Scientist: The surface this binder covers is a patch of strands and loops, dotted with aromatic and positively charged side chains, on a bacterial DUF1905 domain-containing protein.

The target sequence is: MGEMTFEFEAQLWLYPGDAAWHFITLPREIAEEIRFFCPRRGAGWGSVRVEACIGASRWRTSVFPDKQSASFVLPVKAEIRKREKLAAGQTCRLSIFFEA

The starting design, an 83-residue minibinder, is: NPSKAEAERAASRLRSLFKIFKKAPSDETLEQIEATSKWFAQNGLREEASKLLIELGKDDDMEALAMMLSYLFDKLAEEIANQ

The two are predicted to dock like this:
């Protein structure tokens, strides 16, 4: 079992709603790698625990499958957005780390 | 349709699972959280689930998990409503 790392750029987007949640959608080729190496789990939606990195911030989170984009979405919590001065519409450079 | 008591038990279970996950994250606990959240979506409890997930997401350590589950719940509830 090895740790896998991907670097990519993606746009931060705002999910409509009262909580003002923000997400990043992973590129599809990365999603294909995740689906191949991280088999779907039990009764859940098939989320995968990862470590994410934007700028100087590293944090543990999960990515979860999104049928509409045929990919995974990654939540970007408020603490990270404040620390890295991120706003919806910005393109962010990310690294994600996970074990196969 | 679930009774009020069933909904309250599911909410209590989700709160407990969040506490467990915060203390000791594991794939098994995450699966149980996801399954419990899915139960809310399948039983038409959108408002109840939304309020609970916003409350649980006020904890900085759990915000991302609450975000993920709320997004998945809305997608599942939309799918069910369109059947």
């Amino acid at each position: 079992m090895g740790e896998m790392t991907f670097e990519f750029e993606a746009q931060l987007w705002l999910y409509p709603g009262d909580a003002a949640w923000h997400f990043i959608t992973l590129p599809r080729e990365i999603a294909e790698e995740i689906r191949f190496f991280c088999p779907r789990r039990g009764a859940g939606w098939g989320s995968v625990r990862v470590e994410a990195c934007i700028g100087a911030s590293r944090w543990r989170t999960s990515v979860f499958p999104d049928k509409q984009s045929a990919s995974f979405v990654l939540p970007v919590k408020a603490e990270i957005r404040k620390r890295e001065k991120l706003a919806a519409g910005q393109t962010c450079r990310l690294s994600i780390f996970f074990e196969a | 349709n679930p009774s009020k008591a069933e909904a309250e038990r599911a909410a209590s279970r989700l709160r407990s699972l969040f506490k467990i996950f915060k203390k000791a994250p594991s794939d098994e606990t995450l699966e149980q959280i996801e399954a419990t959240s899915k139960w809310f979506a399948q039983n038409g409890l959108r408002e109840e689930a939304s309020k609970l997930l916003i409350e649980l997401g006020k904890d900085d350590d759990m915000e991302a998990l609450a975000m993920m589950l709320s997004y998945l719940f809305d997608k599942l509830a939309e799918e069910i409503a369109n059947q």

How do they meet?

Colleague: None of these binders has been made or tested, so structures and binding effects alike are predictions. The binder's second helix lies against target Trp45, Ser47 and Arg49. Its fourth helix runs from target Lys77 across Trp21 and Phe64 to Tyr15. Each variant is compared with the reference, meaning the best design so far.

Scientist: Does changing binder Ala64 to Ser damage the interface?

Colleague: No, it is predicted to benefit binding. Both side chains rest against target Pro75 from the fourth helix. Elsewhere, binder Phe21 meets target Arg49, and the backbone of binder Asp60 gains a hydrogen bond to target Lys77. Serine adds only a hydroxyl, so the benefit may come from a small shift in how the binder sits. This variant becomes the reference.

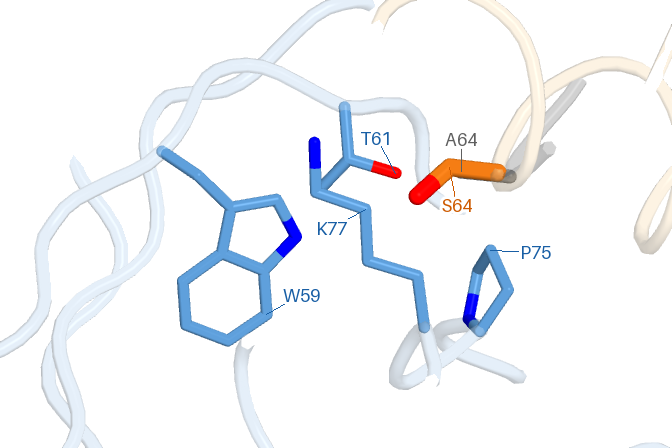
Binder Ala64 to Ser, with the old side chain in gray, the new in orange, and target Trp59, Thr61, Pro75 and Lys77 in blue. Here and below, any dashes link polar atoms that lie close in one sampled model; the text follows the consensus of the predictions, so the two can differ.

Scientist: Does Asp27 to Ser do anything to binding at all?

Colleague: Yes, it weakens predicted binding. This second-helix aspartate forms salt bridges with target Arg41 and Arg49, whereas serine only grazes Arg49, and binder Phe21 loses that arginine too. A neutral hydroxyl seems a poor replacement for a negative charge here, so Asp27 stays.

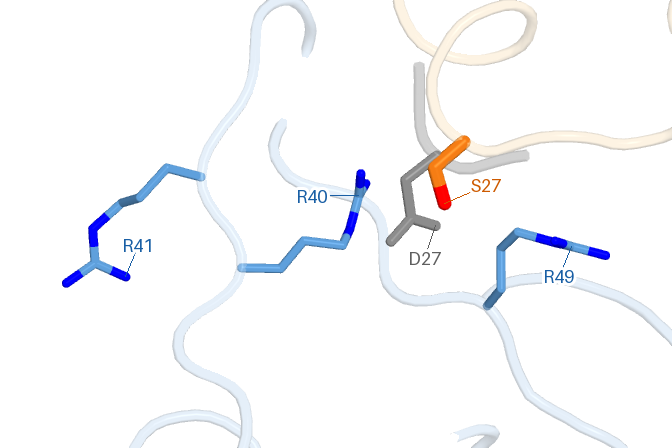
Binder Asp27 to Ser, with target Arg40, Arg41 and Arg49.

Scientist: Is the Glu34 to Gln variant worth synthesizing for tighter binding?

Colleague: Probably not; computed binding looks unchanged. From the second helix, glutamate hydrogen bonds to target Ser47 and the backbone of Trp45, and touches Gly44 and Trp45. Glutamine keeps only its packing against Trp45. New contacts, including binder Met67 with target Phe23 and Val76, may offset the losses. The reference keeps Glu34.

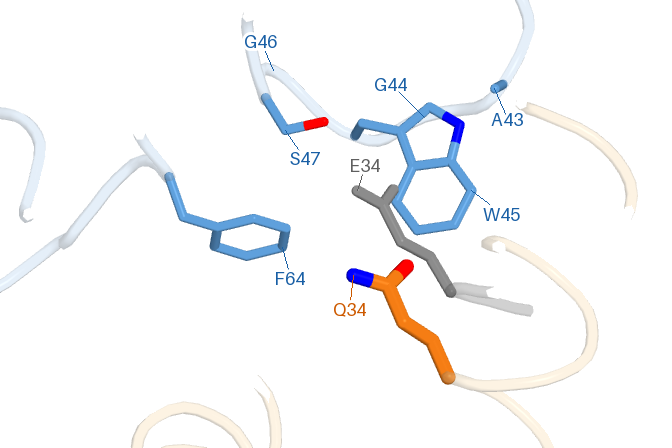
Binder Glu34 to Gln, beside target Gly44, Trp45 and Ser47.

Scientist: I'm worried Met67 to Arg might wreck binding. Should I be?

Colleague: Yes, binding is predicted to worsen greatly. This fourth-helix methionine nestles among target Trp21, Pro75 and Lys77. With arginine, the binder cannot be placed reliably, so there are no new contacts to interpret. A positive charge probably fits badly in a largely nonpolar site beside a lysine. Met67 stays.

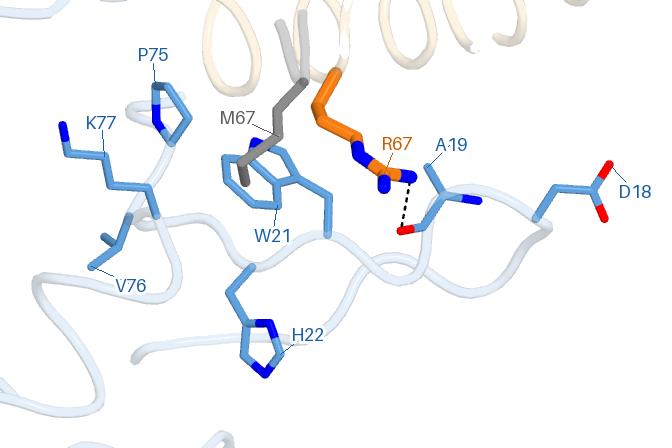
Binder Met67 to Arg, with target Trp21, His22, Pro75 and Lys77.

Scientist: Can you tell me whether Ser26 to Asp harms the interface?

Colleague: Binding is expected to hold. This binder loop position only brushes target Arg49 with either side chain, and the added charge forms no salt bridge. Neighboring Asp27 loses its bridge to target Arg41, while binder Ile54 gains contact with target Trp21. The substitution is left out.

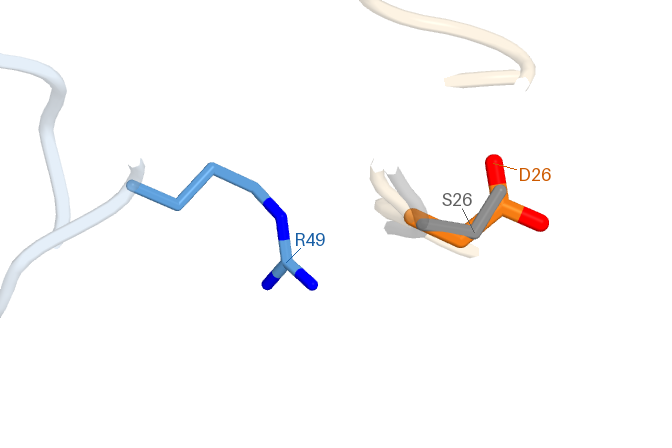
Binder Ser26 to Asp, near target Arg49.

Scientist: Does Asp74 to Thr make any difference?

Colleague: Not really, the prediction is neutral. In the reference, this fourth-helix aspartate scarcely reaches target Tyr15 and Trp21, and threonine just skims Tyr15. Exchanging small polar residues at such a loose contact apparently costs little. Asp74 remains.

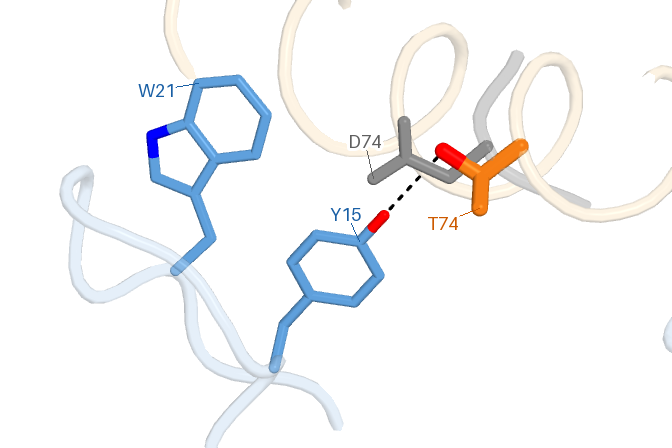
Binder Asp74 to Thr, near target Tyr15 and Trp21.

Scientist: Would Asp74 to Leu be worth making?

Colleague: No, it is predicted to bind worse. Leucine packs against target Tyr15, which aspartate hardly touches, and binder Glu78 gains a hydrogen bond to that tyrosine. These gains don't explain the decline, though the position may prefer a polar side chain. The reference is unchanged.

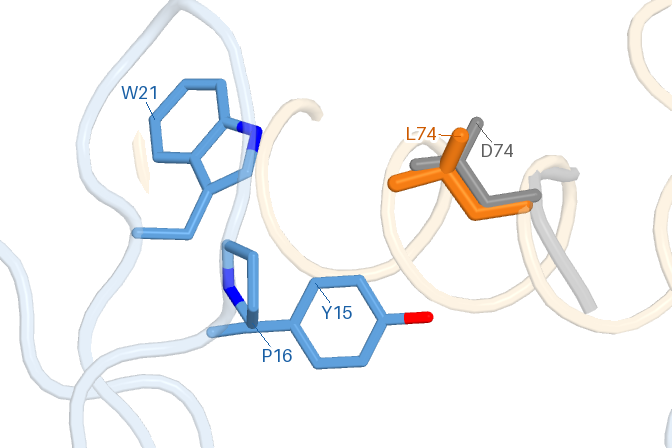
Binder Asp74 to Leu, with target Tyr15, Pro16 and Trp21.

Scientist: Should I be concerned about Phe73 to Val?

Colleague: No, it enhances modelled binding. Neither residue makes more than glancing contact with target Trp45. Binder Lys38 gains a hydrogen bond to the backbone of target Ala43, while binder Tyr71 loses packing with target Trp13 and Val73. The contacts offer no clear reason; perhaps removing a bulky ring lets the fourth helix settle differently. The valine is carried forward.

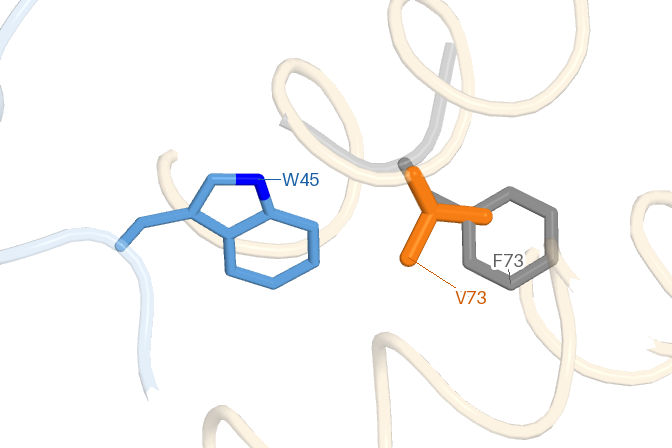
Binder Phe73 to Val, near target Trp45.

Scientist: Does Glu63 to Phe damage the interface?

Colleague: Yes, predicted binding suffers. This fourth-helix glutamate lies along target Lys77 and hydrogen bonds to the backbone of Ala78. Phenylalanine keeps the packing but cannot make that bond, and binder Asp60 and Met67 both lose their hold on the lysine. Those losses seem to outweigh new contacts at target Ser47, and Glu63 stays.

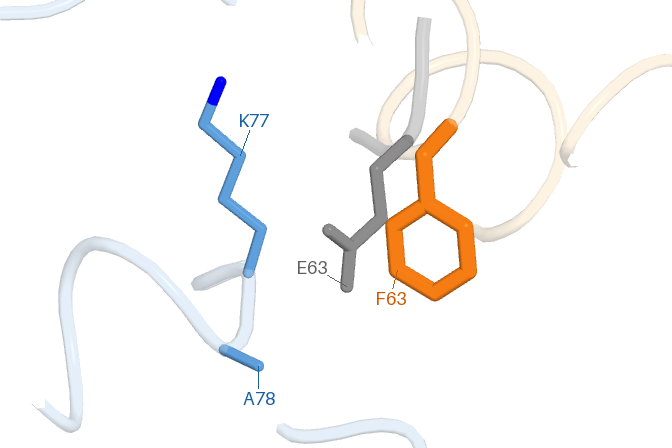
Binder Glu63 to Phe, beside target Lys77 and Ala78.

Scientist: Does Asp74 to Asn affect binding at all?

Colleague: Not appreciably, according to the prediction. Asparagine turns a faint contact with target Tyr15 into a hydrogen bond, and binder Lys75 gains one to target Gln68. Hydrogen bonds near an interface's edge compete with water, which may be why these add so little. The reference keeps its aspartate.

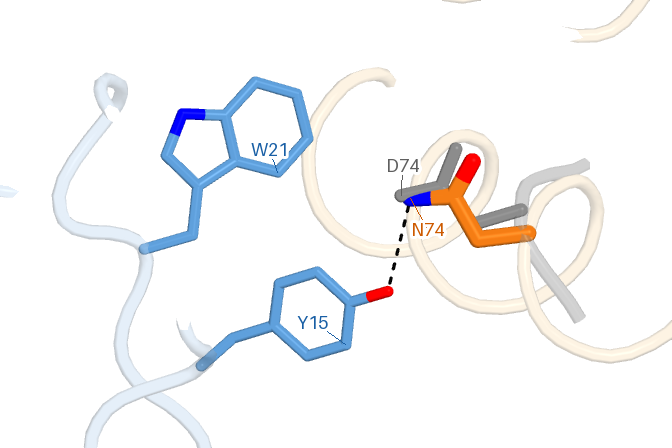
Binder Asp74 to Asn, with target Tyr15 and Trp21.

Scientist: If I want tighter binding, is Leu72 to Met worth synthesizing?

Colleague: Probably not; modelled binding stays about level. Both side chains reach from the fourth helix to target Trp45 and Phe64. A few nearby contacts appear, including binder Leu69 with target Phe64, but either hydrophobic residue seems to cover these rings adequately. Leu72 is retained.

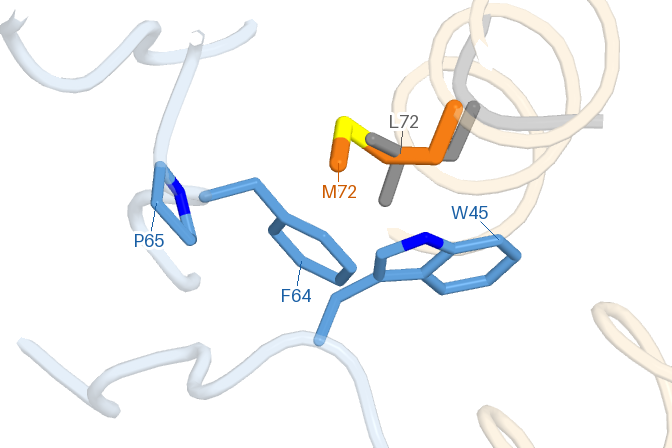
Binder Leu72 to Met, against target Trp45, Phe64 and Pro65.

Scientist: I'm uneasy about Leu30 to Asp. Should I be?

Colleague: Yes, predicted binding falls sharply. Leucine, on the second helix, leans against target Arg49, and the aspartate variant has no dependable bound arrangement. Although an acid might seem a natural partner, arginine also offers a hydrocarbon stretch to pack against. Losing that packing and partly burying a charge could explain the drop. Leu30 stays.

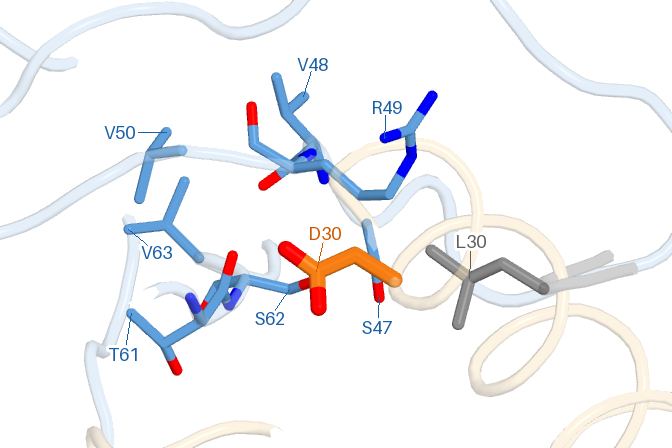
Binder Leu30 to Asp, laid onto the reference's pose, with target Ser47, Arg49 and Thr61.

Scientist: Would Leu76 to Glu hurt the interface?

Colleague: No, it is predicted to benefit binding greatly. Leucine at this fourth-helix position simply packs against target Trp45. Glutamate keeps that contact and adds a hydrogen bond to the same residue, though binder Lys38 loses its bond to target Ala43. The gain plausibly comes from offering tryptophan both a carbon chain to rest on and a polar partner. This is the new reference.

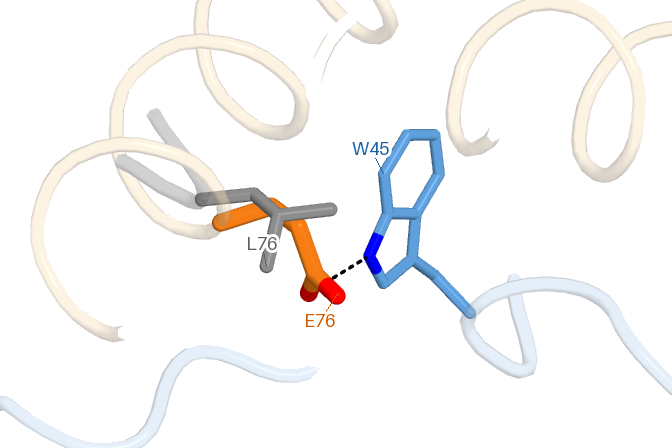
Binder Leu76 to Glu, beside target Trp45.

Scientist: Does Asp60 to Pro do anything?

Colleague: Not really, the computed effect is neutral. This fourth-helix position hydrogen bonds to target Lys77 through its backbone, and proline preserves that. It also removes a negative charge near target Glu79, but binder Glu76 loses packing against target Trp45, so the effects may cancel. Asp60 remains.

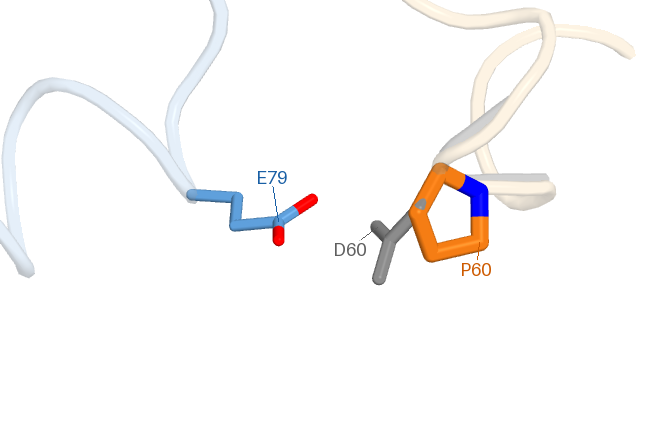
Binder Asp60 to Pro, near target Glu79.

Scientist: Is the Ser64 to Met variant one to make?

Colleague: No, it is expected to bind far worse. Serine sits lightly against target Trp59, Arg60, Thr61, Pro75 and Lys77. Methionine presses on the last two, while binder Asp60 loses its bond to Lys77 and binder Leu30 shifts from target Arg49 to Ser47. Since alanine and serine both fit, the longer side chain probably pushes the binder out of position. Ser64 stays.

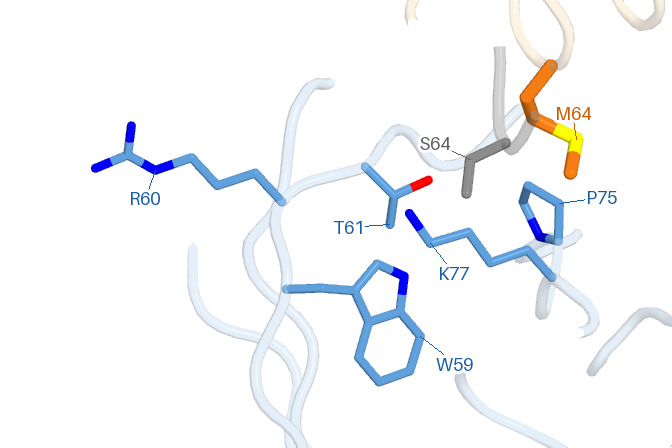
Binder Ser64 to Met, among target Trp59, Thr61, Pro75 and Lys77.

Scientist: Should I worry about Glu63 to Ala?

Colleague: Yes, binding is predicted to weaken. Alanine still touches target Lys77 but gives up the hydrogen bond to the Ala78 backbone. Phenylalanine loses the same bond, which suggests that the missing carboxylate matters more than size. Glu63 is kept.

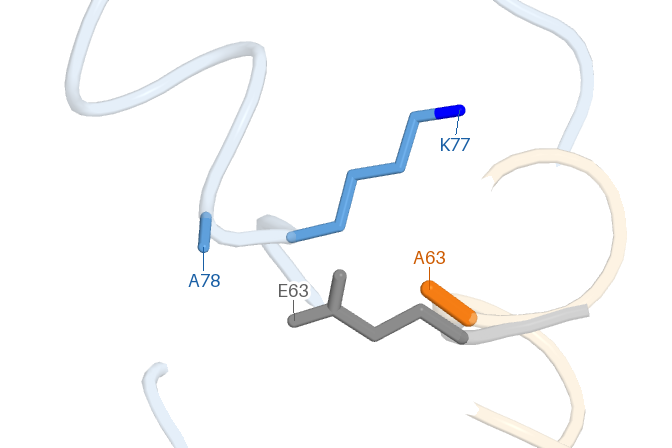
Binder Glu63 to Ala, beside target Lys77 and Ala78.

Scientist: Does Met68 to Gly damage the interface?

Colleague: No, predicted binding improves. Methionine extends from the fourth helix onto target Ser47 and Phe64, whereas glycine hardly meets target Phe23 and Phe64. Binder Met67 and Tyr71 lose some packing, but binder Leu30 and Glu34 now rest on target Ser47, and binder Glu31 hydrogen bonds to the backbone of target Ala43. Glycine usually destabilizes helices, yet here the space it frees may let the second helix fit more closely. The substitution is carried forward.

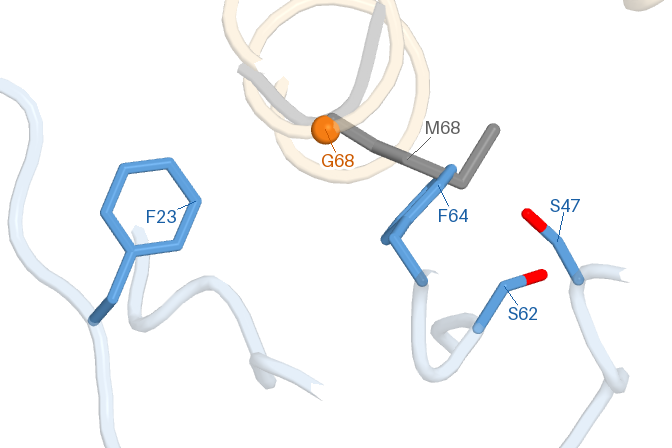
Binder Met68 to Gly, with target Phe23, Ser47, Ser62 and Phe64.

Scientist: Which design comes out best overall?

Colleague: The one combining Ala64 to Ser, Met68 to Gly, Phe73 to Val and Leu76 to Glu. It is predicted to bind far better than the starting design, with a confidently modelled interface.

Its sequence is: NPSKAEAERAASRLRSLFKIFKKAPSDETLEQIEATSKWFAQNGLREEASKLLIELGKDDDMESLAMGLSYLVDKEAEEIANQ

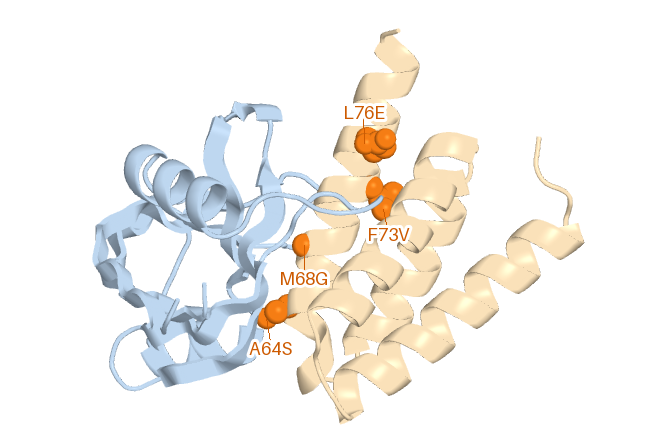
The whole final complex, with the target pale blue, the binder pale orange, and side chains that differ from the start as orange spheres.

Scientist: So what does this target want from a binder?

Colleague: The predictions favor hydrophobic packing bordered by well-placed acids. Binder Met67 fills the site by target Trp21 and Pro75, and binder Leu30 covers target Ser47 and Arg49. Leucine or methionine suits binder position 72, against target Trp45 and Phe64. Binder Tyr71 also touches several target rings, though no variant tests it.

Among the acids, they favor binder Glu76 at target Trp45, binder Asp27 at target Arg49, and binder Glu63 at the backbone of target Ala78. Smaller residues are preferred at three binder positions: serine at 64, glycine at 68 and valine at 73. Position 74 accepts several small polar side chains.

In the binder, the predictions argue most strongly against aspartate at 30, arginine at 67 and bulk at 64, and also against removing the acid at 27 or 63 or putting leucine at 74. Extra contacts alone are a poor guide, since what appears to count is whether a side chain suits its site and lets both helices sit well on the target.